A binder for this site had to solve two chemical problems at once: covering exposed aromatic side chains, and satisfying the charged groups and backbone atoms that lay among them. The target was a transcription factor zinc-finger domain-containing protein from Planctomycetota, and the binder was a 64-residue miniprotein with three helices.

The target sequence: MKGSPMKCPLCKKGNLRSQPAKGLPKRLMCDHCSGHWIRYFDYWKWLNLLENSFKEKPVEEGESLFVVDSLGAKFCPDCHCFMSRYKVGHGIKFHLDRCATCGGVWFDKNEWEILKSRNLHDEIHFIFSHAWQKEVHQKEMHEMYENRITKILGESDFSKVKKFKEWLSHNDSQNTVMAFLANIDE

The starting binder sequence: QRRLSRRFRRMFARLMDAVENGRGDGDEVREEFARLIAEHPHFADFIDEPQDRLEALLRRRRAR

Predicted structure:
Amino acid sequence: MKGSPMKCPLCKKGNLRSQPAKGLPKRLMCDHCSGHWIRYFDYWKWLNLLENSFKEKPVEEGESLFVVDSLGAKFCPDCHCFMSRYKVGHGIKFHLDRCATCGGVWFDKNEWEILKSRNLHDEIHFIFSHAWQKEVHQKEMHEMYENRITKILGESDFSKVKKFKEWLSHNDSQNTVMAFLANIDE
Amino acid sequence: QRRLSRRFRRMFARLMDAVENGRGDGDEVREEFARLIAEHPHFADFIDEPQDRLEALLRRRRAR
């Protein structure tokens, strides 16, 4: 049977339907939750067609699109295998879901638009790399570390310490400064 | 900023088209991709997903 409906991997209530739009890769959009599915070959075909007219826009300030970053397990609409979740990072708080078997990518409602506003929608395969995920993880661990210190010191005092740390990192006398500081009782 | 170059995107899309349409043997495709990576050393750690996908497509074609 041709054209059997594909169920939405997120809401499981809607069907994925072709929704062509100028300037976008071929996609199947859920008629209930508005998430969409982009197949691997369709993404690269779209990207190749843009090469001569591609123009990056400045990052748009103040865009207020709401994103519900879904956390549940999702299965590939084409392959029915479990999809992996990838953190976007770098100030973007949601994940993308990708099928390791076919390379298709699931976007929750508005996620594509946010990526586009940050000029990342045409480079999503960097996001899926091990190096990208490692960088995001390392930044998160550093942020968690700083957050724990902030809870102890408060924001004002942490800011003072962080400024001093930054000054110290560029100071040739770092060891002398640290030795003086370690002798607090004087 | 880390960006895929227009050359990388164009050449990878051409390799994908060749594989999809049965042109070129698998070794020639792998060699051409290796040359493409060599031209972009600053992206080398960030292109493992395209490399994995190309290999998966070649395996599917051979397994036929």
């Amino acid at each position: 049977m041709k054209g059997s409906p594909m169920k939405c991997p997120l809401c499981k209530k809607g069907n994925l339907r072709s929704q062509p739009a100028k300037g976008l890769p071929k996609r199947l959009m859920c008629d209930h939750c508005s998430g969409h599915w982009i197949r691997y070959f369709d993404y690269w075909k779209w990207l190749n067609l843009l090469e001569n007219s591609f123009k990056e826009k400045p990052v748009e300030e103040g865009e207020s699109l709401f994103v519900v970053d879904s956390l549940g397990a999702k299965f590939c609409p084409d392959c029915h295998c479990f999809m992996s979740r990838y953190k976007v990072g770098h100030g973007i708080k949601f994940h993308l879901d990708r099928c390791a078997t076919c390379g298709g990518v699931w976007f929750d409602k508005n996620e594509w638009e946010i990526l586009k506003s940050r000029n990342l929608h045409d480079e999503i395969h960097f996001i899926f790399s091990h190096a990208w995920q490692k960088e995001v993880h390392q930044k998160e661990m550093h942020e968690m570390y700083e957050n724990r210190i902030t809870k102890i010191l408060g924001e004002s005092d942490f800011s003072k310490v962080k400024k001093f740390k930054e000054w110290l990192s560029h100071n040739d006398s770092q060891n002398t400064v640290m030795a003086f500081l370690a002798n607090i009782d004087e | 900023q880390r960006r895929l170059s227009r050359r990388f995107r164009r050449m990878f899309a051409r390799l994908m088209d060749a594989v999809e349409n049965g042109r070129g043997d698998g070794d020639e495709v792998r060699e051409e991709f290796a040359r493409l990576i060599a031209e972009h050393p600053h992206f080398a750690d960030f292109i493992d997903e395209p490399q994995d996908r190309l290999e998966a497509l070649l395996r599917r074609r051979r397994a036929r």

All structures and binding effects here were model predictions, and experiments might show something different.

At the outset, the binder's first helix lay against target Y40, F41, W44 and N48, while its N-terminal loop reached E123 and F126. Its third helix ran from target W132 toward R98 and the loop around C102. Each variant was made from the working design, meaning the best one so far, and compared with it.

The first variant changed D to N at position 45, D to Y at position 48 and E to A at position 49, all in the third helix. Binder D45 only grazed the target, D48 lay against target S129 and hydrogen-bonded to the H130 backbone, and E49 touched target F128 and formed a salt bridge with R98. The combination was predicted to be very harmful, and no reliable bound arrangement emerged. Losing the salt bridge while putting a bulky ring at a polar contact could explain this, although the effects could not be separated.

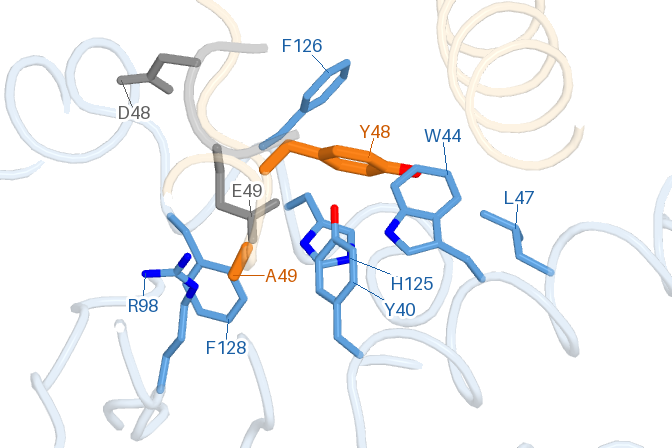
E to A at position 49 and D to Y at position 48, overlaid on the earlier pose, with old side chains in gray, new ones in orange and target residues, including R98, H125 and F128, in blue. In every panel, a dashed line is a polar contact in that particular model; a bond that most other predictions lack is treated as absent in the text.

Next came R to Y at position 6, D to K at position 17 and D to E at position 48. Binder R6 had hydrogen-bonded to the backbone of target F54, D17 had no consistent partner, and D48 held target S129 and H130. Predicted binding was much weaker, and the binder could not be placed with confidence. The charge reversal at 17 or disturbance of either backbone hydrogen bond might have been responsible.

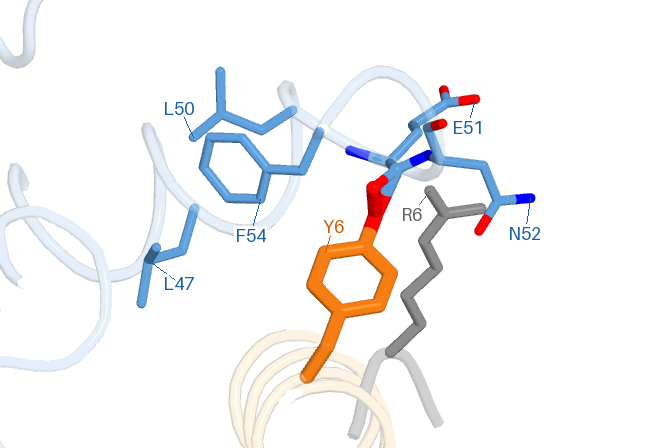
R to Y at position 6, beside target L47, N52 and F54.

Another variant combined L to T at position 4, A to I at position 13 and R to M at position 53. Binder L4 rested on target F126 and A13 on target N48, while R53 lay along target Y40 and C102 and hydrogen-bonded to the backbone of A100 and T101. This set was computed to be strongly unfavorable and yielded no trustworthy complex. Crowding by the branched isoleucine was one possibility, and the loss of the arginine's hydrogen bonds was another.

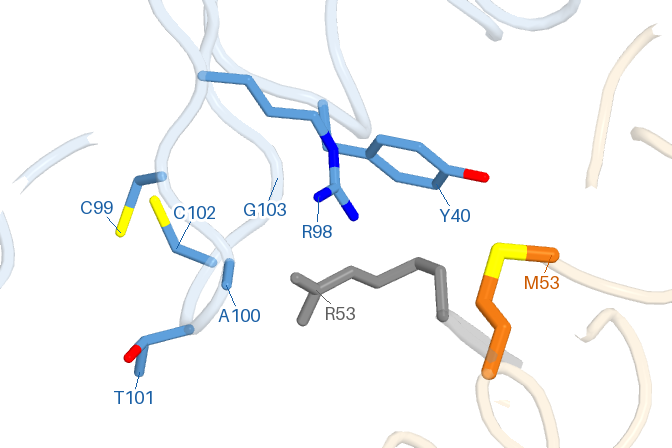
R to M at position 53, overlaid on the earlier pose near target Y40, R98 and C102.

The following substitutions were F to Y at position 12, M to D at position 16 and R to L at position 53. Binder F12 touched target W44, M16 covered target Y40 and F41, and R53 spanned target Y40 and the C102 loop. Together the changes were predicted to be very harmful, leaving the binding mode unresolved. Aspartate at 16 was a plausible culprit, since burying a carboxylate against aromatic rings is costly, but it was not tested alone.

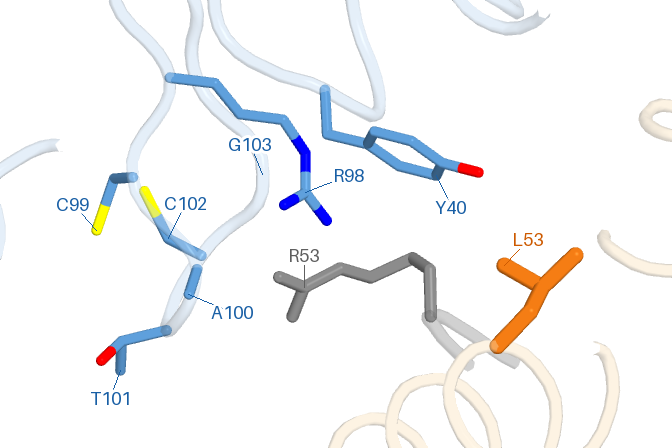
R to L at position 53, superimposed on the earlier pose with target Y40, A100, T101 and C102.

A single substitution, F to L at position 12, replaced the ring that met target W44. Predicted binding was stronger, and this became the working design. L12 touched both W44 and F126 of the target. Elsewhere, binder D17 gained contact with target K45, E49 a hydrogen bond to target Y40, and P50 contact with target W44. The smaller leucine probably fitted between the aromatics better, allowing both contacting helices to settle against the surface.

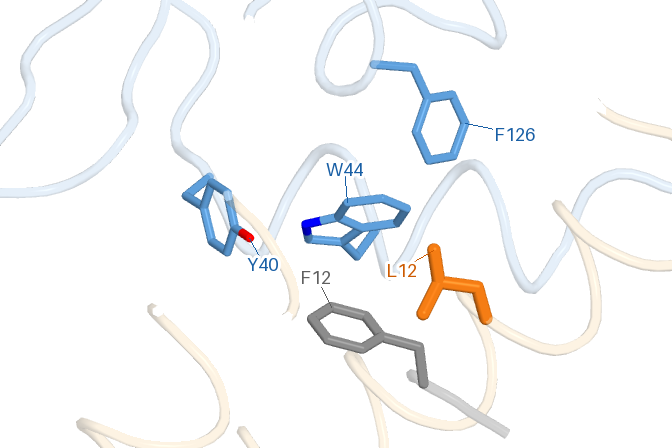
F to L at position 12, among target Y40, W44 and F126.

Its neighbor was then changed, A to V at position 13. In the working design this alanine sat against target W44, L47 and N48. The substitution was computed to be strongly unfavorable, with no dependable placement of the binder. The space apparently suited a methyl group and little more, and valine's lower helix propensity may have added to the cost.

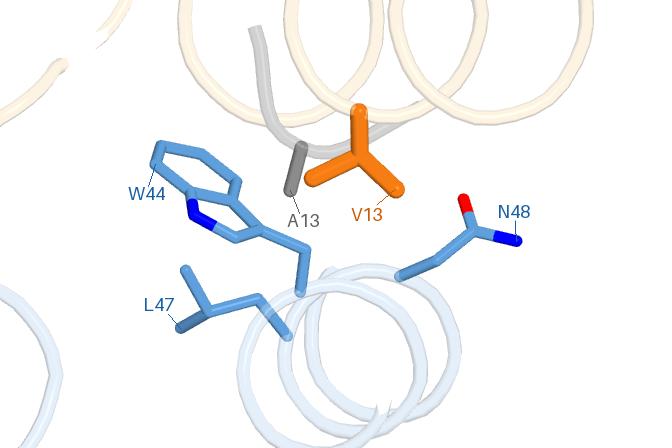
A to V at position 13, facing target W44, L47 and N48.

Three first-helix substitutions followed: R to I at position 6, L to V at position 12 and A to N at position 13. The old residues contacted target F54, the W44 and F126 pair, and the W44, L47 and N48 cluster, respectively. Predicted binding was far weaker, and the geometry of the complex was uncertain. Enlarging residue 13 again seemed a likely contributor, and valine may have been too short to bridge the two rings.

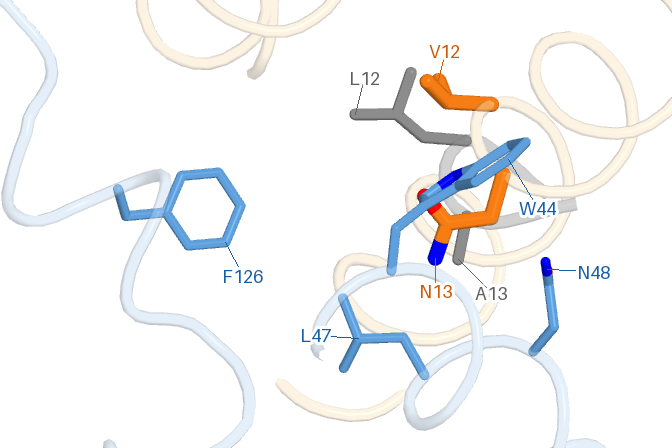
A to N at position 13 and L to V at position 12, with target W44, L47, N48 and F126.

The next variant carried L to Q at position 4, P to I at position 50 and E to L at position 55. Binder L4 touched target F126 and P50 touched target W44, whereas E55 made no lasting contact. The trio was predicted to be very harmful and gave no convincing bound structure. Isoleucine may have fitted poorly where the compact proline ring met the tryptophan, though the other changes could not be excluded.

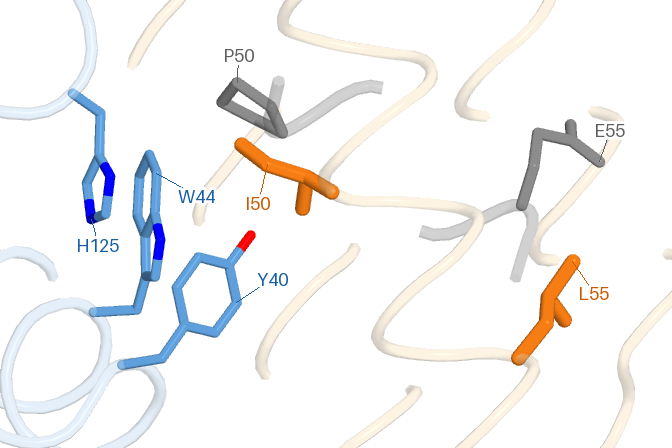
P to I at position 50 and E to L at position 55, with target Y40, W44 and H125.

L to T at position 4 and R to M at position 53 then returned, this time with A to R at position 56. Binder L4 lay on target F126, A56 had no regular partner, and R53 both leaned on target Y40 and C102 and bonded to the A100 and T101 backbone. The result was computed to be favorable, and all three substitutions joined L12 in the working design.

T4 kept the contact with target F126 and added hydrogen bonds to E123, while binder F8 also reached F126. M53 preserved the packing on target Y40 and C102, and R56 took over the backbone hydrogen bonds, although it too sat near the like charge of target R98. The old arginine's two jobs thus seemed to have been divided between residues one helical turn apart. Whether that or the threonine mattered more remained open.

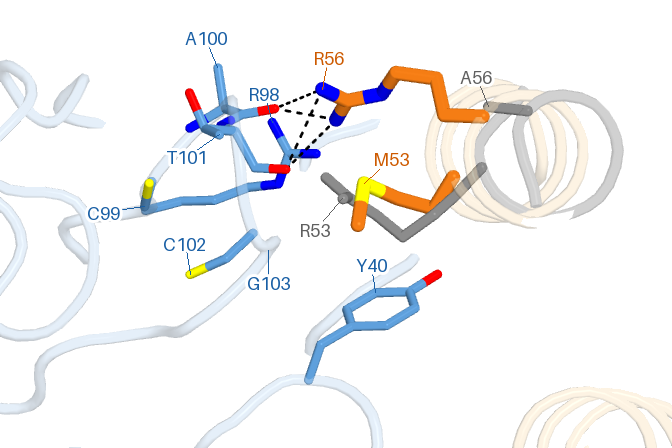
R to M at position 53 and A to R at position 56, beside target Y40, R98, A100, T101 and C102.

On this background came R to H at position 3, R to L at position 6 and D to Q at position 48. Binder R3 formed salt bridges with target D122 and E123 and bonded to the N119 backbone, R6 held target F54, and D48 held target S129 and H130. The changes were predicted to be harmless but no real help, so they were not kept. H3 instead met target H90, W132 and E135, L6 only brushed target F54, and Q48 rested on target H130. Binder F8 lost target F126, and A13 lost target W44. The histidine's new contacts may have offset these losses.

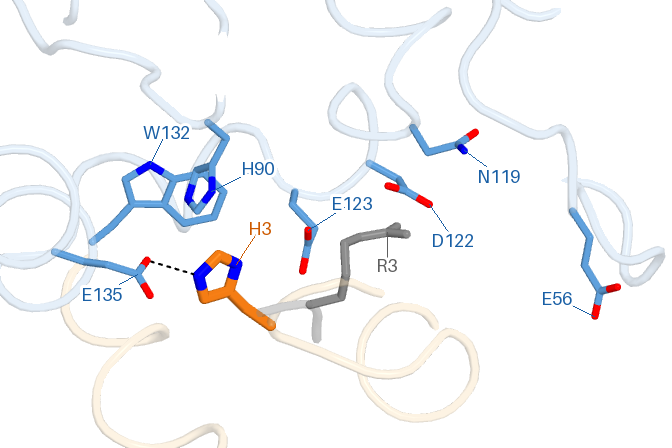
R to H at position 3, with target H90, D122, E123, W132 and E135.

A to I at position 13 was then tried alone, where alanine nestled against target W44, L47 and N48. Predicted binding was much weaker, and no credible complex was found. This supported a tight size limit at 13 and suggested that isoleucine alone could have accounted for the result of the earlier triple variant containing it.

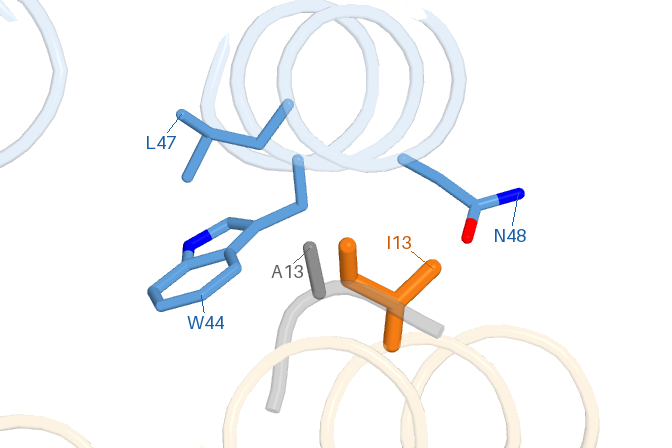
A to I at position 13, next to target W44, L47 and N48.

Another combination was R to P at position 6, F to V at position 46 and D to Y at position 48. Binder R6 engaged target F54, F46 lay across target A131, W132 and E135, and D48 met target S129 and H130. It was computed to be highly unfavorable. P6 merely skimmed target E51, V46 shifted to target H125 and F126, and Y48 found no stable partner. Binder M53 gained target G103, but A13, I47 and E49 lost their packing on target W44, F126 and Y40, respectively. Removing hydrogen bonds to the target backbone at two separate places may have loosened the interface.

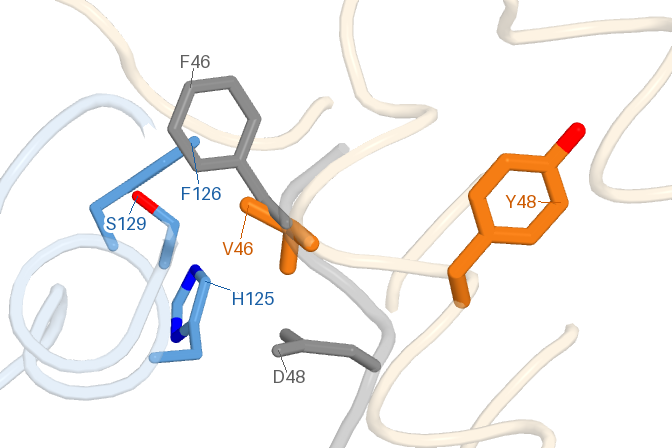
F to V at position 46 and D to Y at position 48, with the old binder overlaid on the new pose near target H125, F126 and S129.

The next set was L to S at position 15, M to A at position 16 and F to V at position 46. Binder L15 made no persistent target contact, M16 covered target Y40, F41 and W44, and F46 lay on the target's W132 patch. These were predicted to be very harmful, and the binder's position was left undefined. Alanine probably uncovered the aromatic cluster, and serine may have weakened the binder's own core.

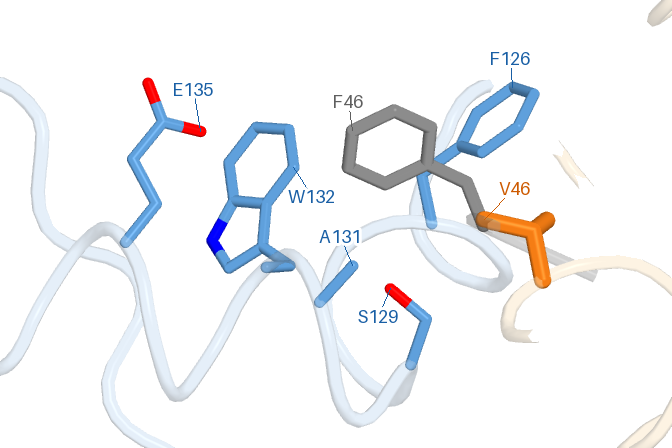
F to V at position 46, with target F126, A131, W132 and E135.

L to D at position 54 altered a third-helix residue with no sustained target contact. Predicted binding was far weaker, without a reliable structure to inspect. Interface contacts did not explain this, but a charge in place of leucine could have disrupted packing between the binder's helices.

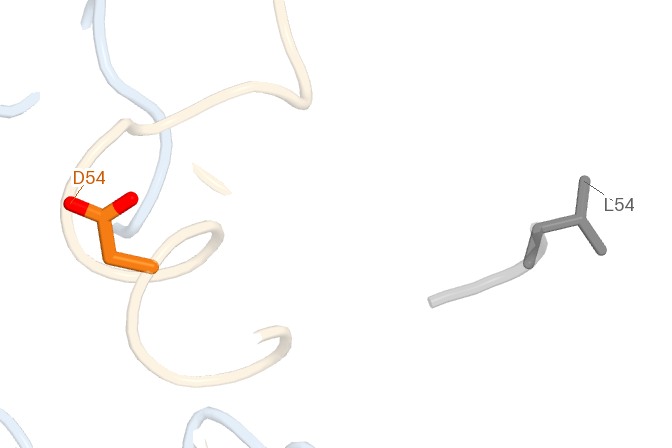
L to D at position 54, overlaid on the earlier pose, with no target residue close enough to draw.

E to A at position 39 changed a second-helix residue that likewise had no steady partner on the target. It was predicted to be harmless, with essentially no change, and was not carried forward. The alanine made no regular contact either, consistent with a position facing solvent.

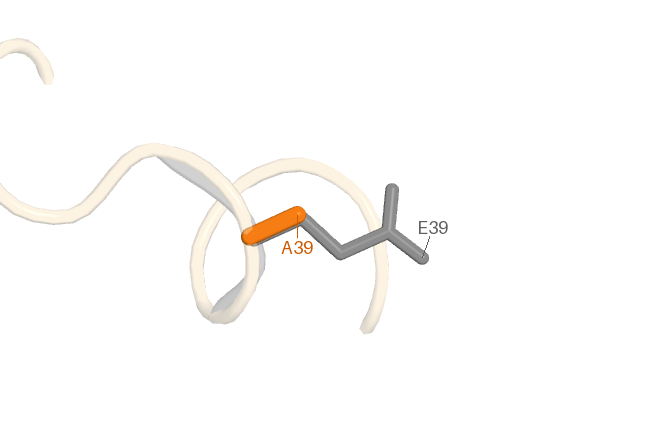
E to A at position 39, with no target residue near enough to show.

Then came R to M at position 2, R to Q at position 10 and F to V at position 46. Binder R2 only brushed target H90, W132 and E135, R10 grazed target N48 and L50, and F46 occupied target A131, W132 and E135. The combination was predicted to be helpful and became the working design.

M2 now covered the patch that F46 had vacated, and its backbone hydrogen-bonded to target H90 and E135. V46 touched target F126, which binder I47 released, and Q10 remained peripheral. Binder R3 gained contact with target H90, and R9 a salt bridge with target E56. Valine at 46 had appeared in two unfavorable variants, so its acceptance here may have depended on methionine filling the vacancy, although those variants carried other suspect changes.

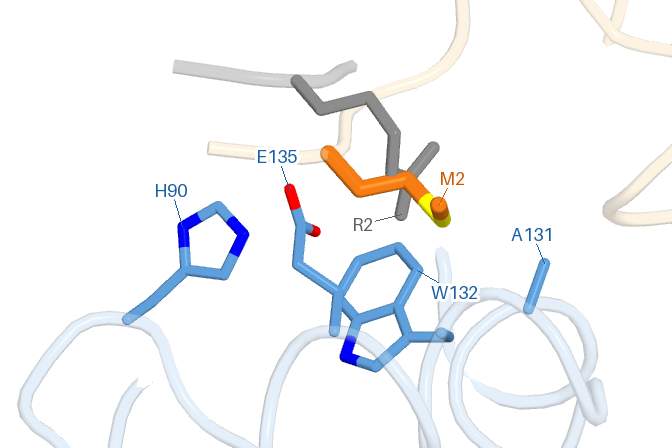
R to M at position 2, with target H90, A131, W132 and E135.

A further variant combined Q to M at position 1, G to P at position 24 and I to R at position 37. Binder Q1 touched and hydrogen-bonded to target H90, while G24 in a loop and I37 in the second helix had no steady contacts with the target. It was computed to be unfavorable and was set aside. M1 still touched H90 but lacked the hydrogen bond, and binder M2 and R3 lost their hold on that histidine. Binder D48 lost target S129, though L54 gained target F41. A loosened N-terminus was a plausible cause, as was strain in the fold from the other two substitutions.

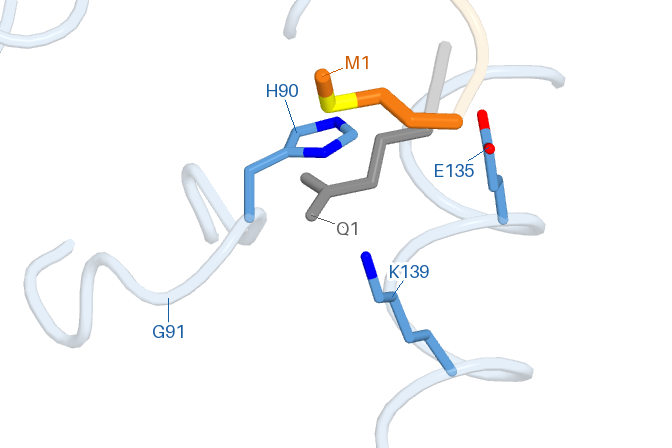
Q to M at position 1, near target H90, E135 and K139.

The best design overall therefore carried M2, T4, Q10, L12, V46, M53 and R56. Its predicted binding was far stronger than that of the starting design, and its interface was modelled with confidence.

The final binder sequence: QMRTSRRFRQMLARLMDAVENGRGDGDEVREEFARLIAEHPHFADVIDEPQDMLERLLRRRRAR

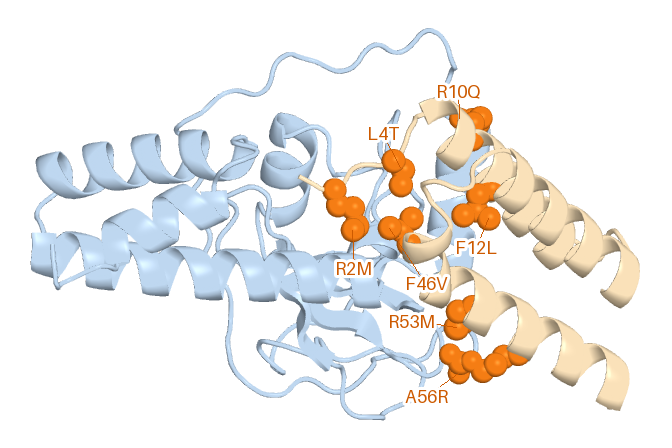
The whole final complex, with the target in pale blue, the binder in pale orange and the side chains that differ from the start as orange spheres.

Taken together, the predictions favored mostly aliphatic side chains against this target's aromatics: leucine at binder position 12 between target W44 and F126, methionines at 16 and 53 around target Y40, and a compact proline at 50 against W44. Methionine at 2 on target W132 was favored in company with valine at 46. The clearest single-position preferences were leucine over phenylalanine at 12 and a small alanine at 13.

Around that center, the favored design supplied matched polar partners. Binder R3 and R9 met the target's acidic E56 and E123, T4 hydrogen-bonded to E123, Q1 held target H90, and E49 paired with target R98. Binder R6, D48 and R56 bonded to the target backbone, although the first two were replaceable in one combination. The predictions argued against larger, branched residues at 13 and aspartate at 54. Less directly, since the evidence came from combined substitutions, they also disfavored a charged or shortened residue at 16 and tyrosine at 48.